A phenylalanine on a loop, with an arginine beside it, was the most distinctive residue of this site, which was otherwise largely helical and rich in arginine, lysine and histidine. The target was 2,4-dihydroxyhept-2-ene-1,7-dioic acid aldolase from Rhodobacterales, or possibly one domain of it.

Target sequence: MTRITGTYETPNASRYLQQLCKHFGHKVEASFDETSGTIAFPAATATLAATSSALSVALDVQDPGQVARMREVIDSHLKRFAFREEFEGMAWQDA

Starting minibinder, 65 residues: PPPPPLTPEERRRLLRLVEEIARRLAAGGAPPKFVEMMREDLRQMVADNATEEELLEFVRAELAD

The binder presented its second and third helices, surrounding that phenylalanine, the target's Phe83, with Met45, Asp48, Ala50 and Glu54. Each design was made from the best so far, the baseline. Nothing was measured in a lab: the structures were predicted, and each effect was judged from the computed interface.

## Design 1: Asp48Gln

The binder's Asp48, in helix 2, formed a salt bridge with the target's Arg15, lay against Phe83 and made a backbone hydrogen bond to Arg84. With glutamine there, predicted affinity was much lower. Gln48 touched the target's Arg15 and hydrogen-bonded to Gln19 but left Phe83 and Arg84, and the binder's Glu40 lost its salt bridge to Lys22. The swap seemed to have shifted the seating of the whole helix.

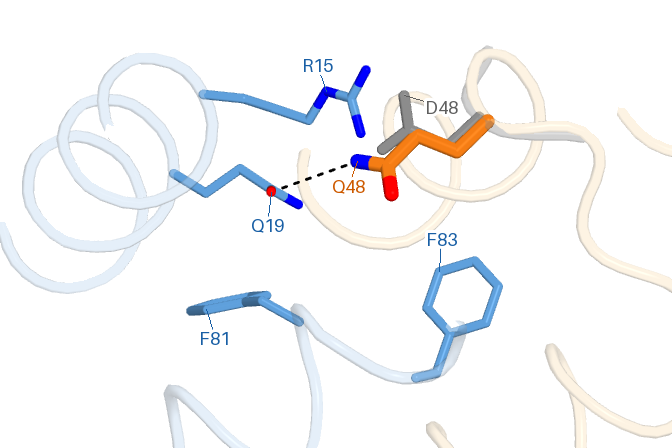
Asp48Gln, with the old binder laid onto the new pose, the old side chain gray, the new one orange, and target residues Arg15, Gln19, Phe81 and Phe83 blue. Each close-up shows one of several predicted models, with close polar atoms joined by dashes; the text follows the consensus of the predictions, so the two can differ.

## Design 2: Asp41Asn and Asp48Gln

The same swap was paired with another in helix 2, at Asp41, which hydrogen-bonded to the target's Gln19. Predicted affinity again fell far below the baseline. Asn41 kept that bond, while Gln48 touched only Phe83. Both designs had lost the Arg15 salt bridge and the backbone bond to Arg84, and losing the two together may have been the cost.

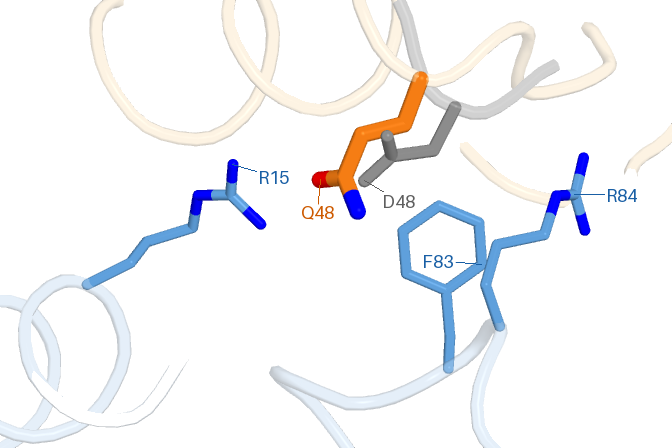
Asp48Gln with the target's Arg15, Phe83 and Arg84.

## Design 3: Ala50Met

Ala50, in the loop between binder helices 2 and 3, rested on the target's Phe83. Methionine lowered predicted affinity sharply. The binder could no longer be placed reliably, so I can only suspect that the longer side chain had no room beside the ring.

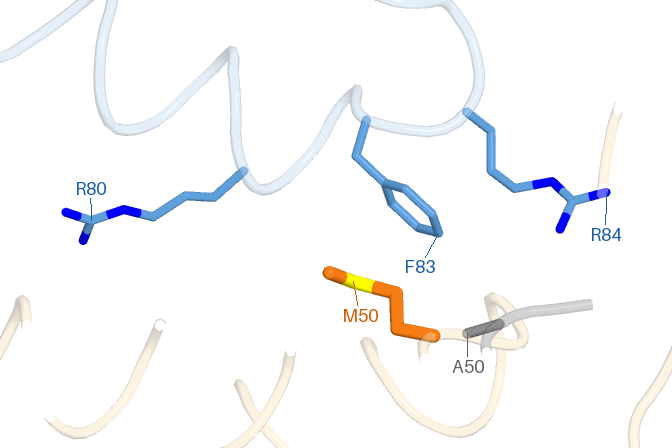
Ala50Met with the target's Arg80, Phe83 and Arg84.

## Design 4: Pro1Gly and Asp41Asn

Pro1, at the binder's N terminus, had no lasting contact with the target, and Asp41 bonded to the target's Gln19. Together the swaps gave higher predicted affinity, and both entered the baseline. Gly1 also had no steady partner, and Asn41 kept the hydrogen bond, which an amide can make without a charge. The contacts did not explain the gain, and neither swap could be credited alone.

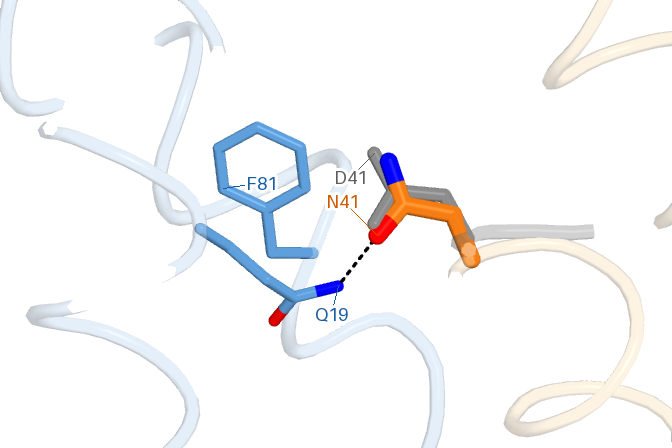
Asp41Asn beside target residues Gln19 and Phe81.

## Design 5: Met37Ser

In the new baseline, Met37 of helix 2 lay across the target's His23 and His26. Predicted affinity was lower with serine. Ser37 reached only His26, so it probably gave up packing without gaining a bond in return.

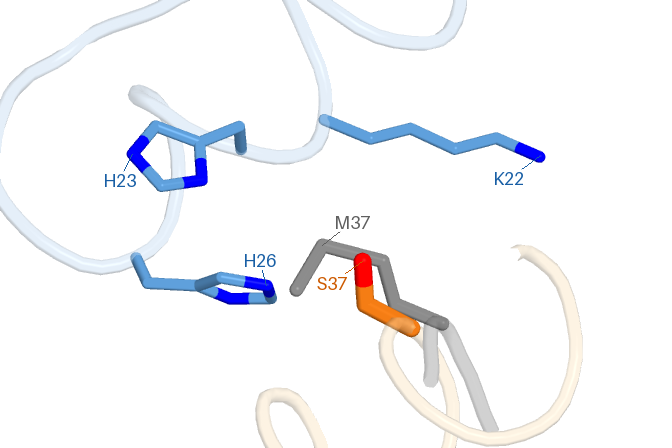
Met37Ser with the target's Lys22, His23 and His26.

## Design 6: Gln44Trp

Tryptophan replaced Gln44, a helix 2 residue that leaned on the target's Arg15. The design came out lower in predicted affinity. Trp44 touched both Arg15 and Gln19, and the binder's Asp65 gained a backbone hydrogen bond to Lys27. Those additions did not account for the loss, though a bulky ring may have suited this polar patch poorly.

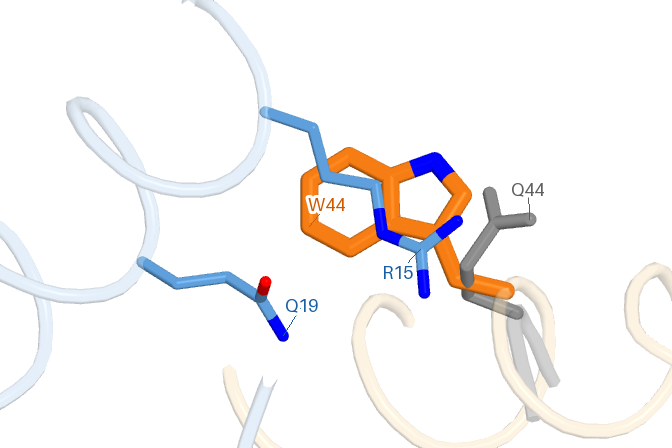
Gln44Trp beside the target's Arg15 and Gln19.

## Design 7: Asp65Asn

The binder's C-terminal Asp65 nestled against the target's His23 and His77, hydrogen-bonding to both, and formed salt bridges with Lys27 and Arg80. Turning the acid into an amide made predicted affinity much lower. Asn65 held only a backbone hydrogen bond to Lys27, and the binder's Glu62 stopped packing against Arg80. The likely cause was the collapse of this polar network.

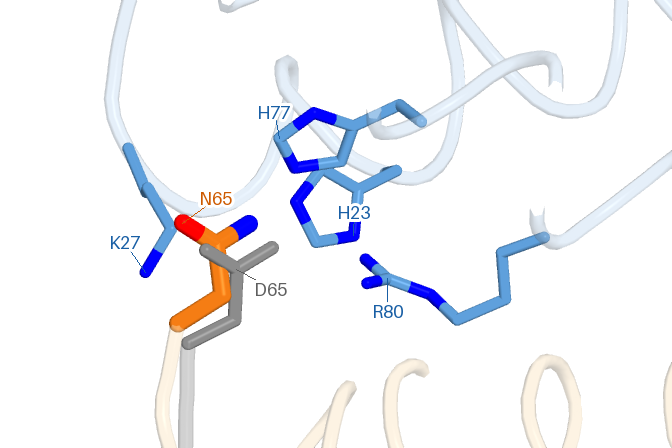
Asp65Asn among target residues His23, Lys27, His77 and Arg80.

## Design 8: Lys33Gln

Lys33, in binder helix 2, only grazed the target's His26. Glutamine left predicted affinity essentially unchanged, and the baseline stood. Gln33 did settle against His26, but that contact apparently added little.

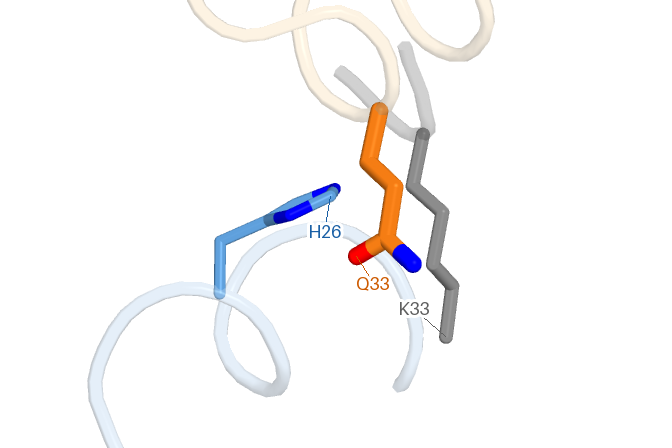
Lys33Gln near the target's His26.

## Design 9: Met45Phe

Met45 of helix 2, one of the residues around the target's Phe83, became phenylalanine. A large drop in predicted affinity followed. Phe45 still touched Phe83, which suggested a problem of shape: flexible methionine can mould itself to a space that a rigid ring cannot.

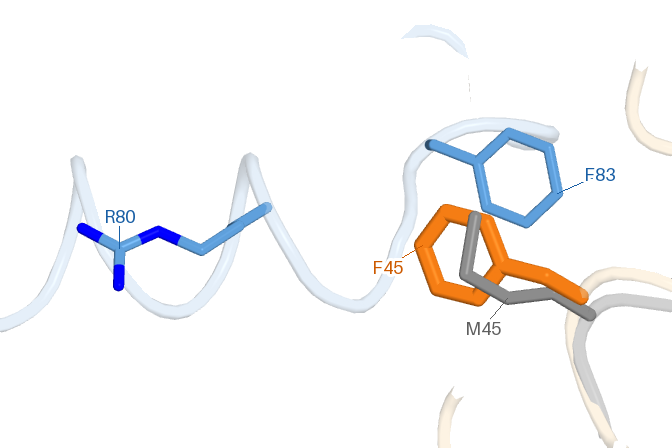
Met45Phe with the target's Arg80 and Phe83.

## Design 10: Lys33Gly

This swap removed the side chain of the binder's Lys33, with its glancing contact on the target's His26. Predicted affinity was higher, and Gly33 was carried forward. It too hardly met His26, so the contacts offered no explanation. Removing a positive charge near a basic surface seemed insufficient, since glutamine had done that as well; glycine's small size or backbone freedom may have mattered.

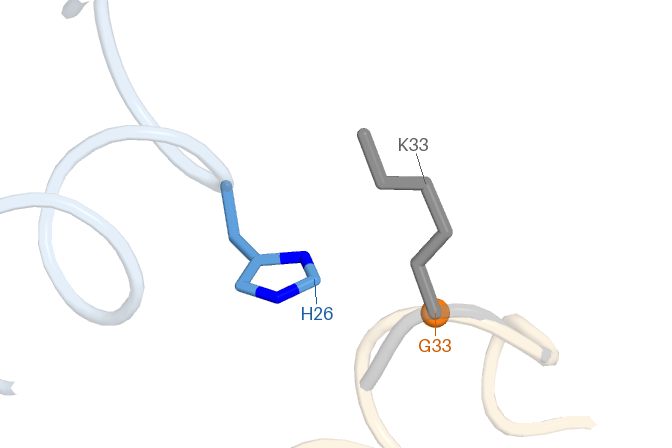
Lys33Gly near the target's His26.

## Design 11: Met37Asp

The binder's Met37, now lying against the target's Lys22, His23 and His26, was swapped for aspartate. This raised predicted affinity and became the baseline. Asp37 stayed against Lys22 and hydrogen-bonded to His26, while the binder's Phe34 regained its starting contact with His26. Unlike serine, aspartate repaid the lost packing with a bond, and its charge probably suited the basic surroundings.

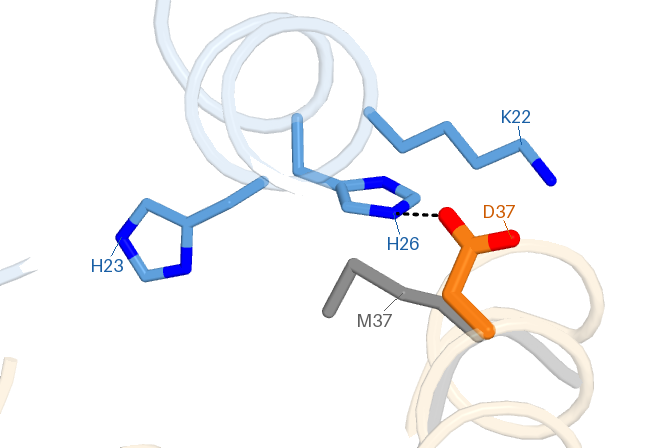
Met37Asp with target residues Lys22, His23 and His26.

## Design 12: Glu54Leu

From binder helix 3, Glu54 touched the target's Phe83 and formed a salt bridge with Arg84. Predicted affinity was far lower with leucine. Leu54 kept the Phe83 contact, but the salt bridge went, as did the backbone hydrogen bond from the binder's Asn49 to Arg84. The glutamate may have held that arginine in place for the neighbouring binder loop.

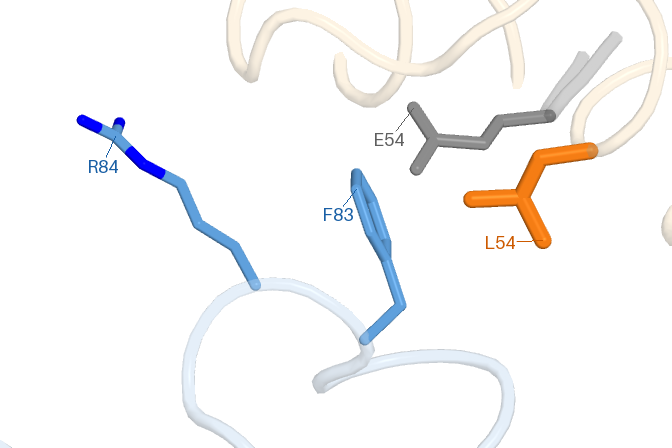
Glu54Leu beside the target's Phe83 and Arg84.

## Design 13: Asp37Glu

The binder's Asp37, which touched the target's Lys22 and bonded to His26, was lengthened by one methylene. The result was lower predicted affinity. Glu37 kept both contacts and added a hydrogen bond to the backbone of His23, and the binder's Asp65 gained a salt bridge with Lys27. The contacts left the decline unexplained; perhaps the longer acid fitted only with strain.

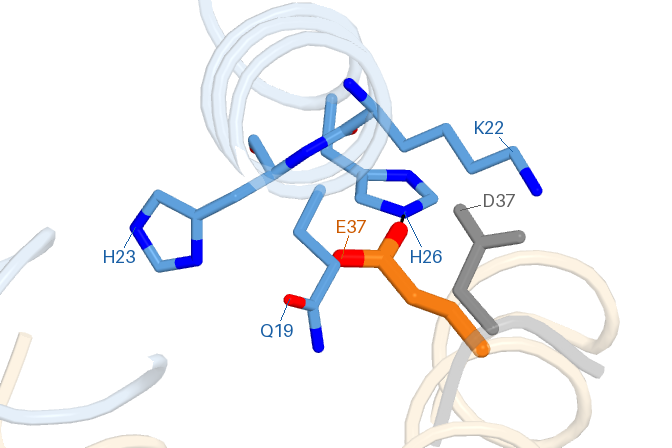
Asp37Glu with the target's Gln19, Lys22, His23 and His26.

## Design 14: Asp48Gln

Glutamine was tried again at the binder's Asp48, which still engaged the target's Arg15, Phe83 and Arg84, on a baseline now carrying Gly1, Gly33, Asp37 and Asn41. Predicted affinity held about level, and the swap was not kept. Gln48 lost the Arg15 salt bridge but retained both Phe83 and the backbone bond to Arg84. Set beside designs 1 and 2, this suggested that the charge was dispensable when the hold on the target's loop survived.

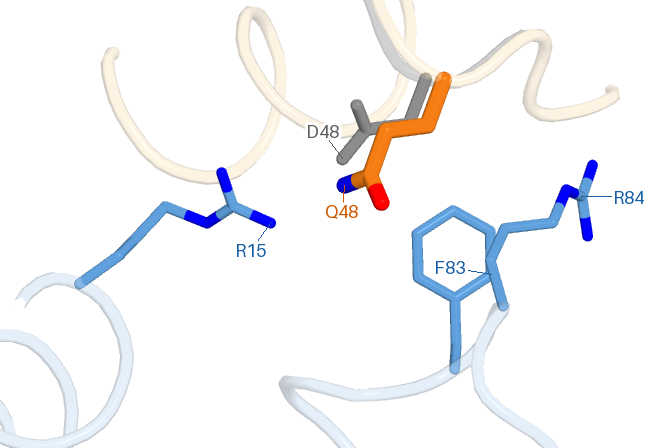
Asp48Gln among target residues Arg15, Phe83 and Arg84.

## Design 15: Asp65Thr

In this baseline the binder's Asp65 bonded to the target's His23 and His77, paired with Arg80 and made a backbone hydrogen bond to Lys27. Threonine made little difference to predicted affinity, so aspartate stayed. Thr65 lost His23 but kept the Lys27 bond and hydrogen-bonded to His77 and Arg80. Asparagine, on an earlier baseline, had lost those last two partners, so reaching them may have mattered more than charge.

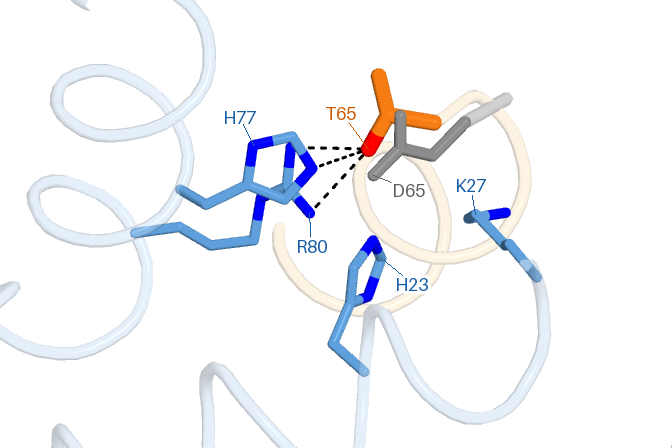
Asp65Thr with the target's His23, Lys27, His77 and Arg80.

## Design 16: Phe58Tyr and Asp65Tyr

Tyrosine replaced both Phe58, which lay on the target's Arg80 and Phe81 from helix 3, and Asp65, with its bonds to His23, Lys27, His77 and Arg80. Predicted affinity dropped steeply. No dependable placement of the binder emerged, and the blame could not be divided. Either an added hydroxyl at 58 or a large ring at 65 could have crowded the interface.

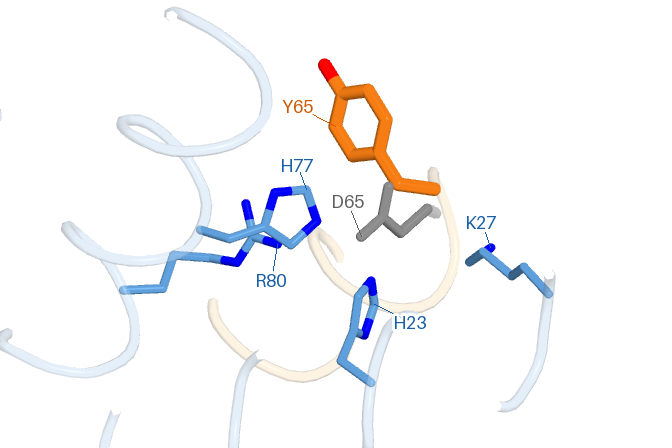
Asp65Tyr with target residues His23, Lys27, His77 and Arg80.

## The best design and what the target favored

Design 11 was the best overall, carrying Pro1Gly, Lys33Gly, Met37Asp and Asp41Asn. Its predicted affinity was much higher than the starting binder's, and its interface was modelled with confidence.

Final sequence: GPPPPLTPEERRRLLRLVEEIARRLAAGGAPPGFVEDMRENLRQMVADNATEEELLEFVRAELAD

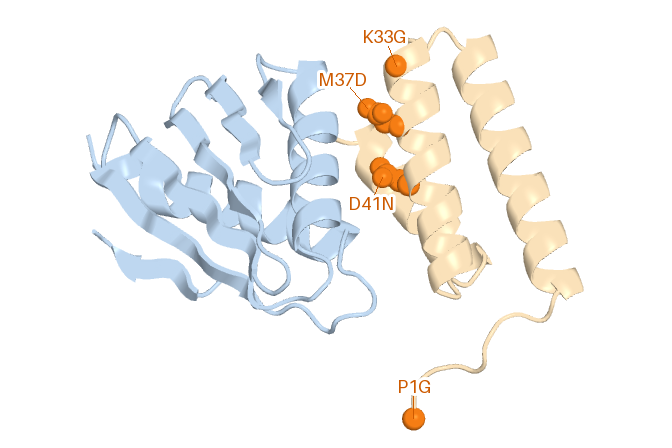
The whole final complex, with the target pale blue, the binder pale orange and the side chains that differ from the start as orange spheres.

The predictions favored a close fit around the target's Phe83 and Arg84: flexible methionine at binder position 45, small alanine at 50, glutamate at 54, and a residue at 48 that kept both contacts, most reliably aspartate. Along helix 2 they favored glycine at 33, a short acid at 37 facing the target's Lys22 and His26, and glutamine over tryptophan at 44. Asparagine at 41 preserved the bond to the target's Gln19, though its gain came only in company with Gly1.

At binder position 65 they favored a small polar residue able to bond to the target's His77 and Arg80, either aspartate or threonine. The binder's Phe58 supplied packing, and Glu40 and Glu62 salt bridges, but none was tested alone. The changes to avoid, on these predictions, were added bulk around Phe83, loss of the bonds to Arg84, and serine or a longer acid at 37. Extra contacts alone did not ensure higher predicted affinity.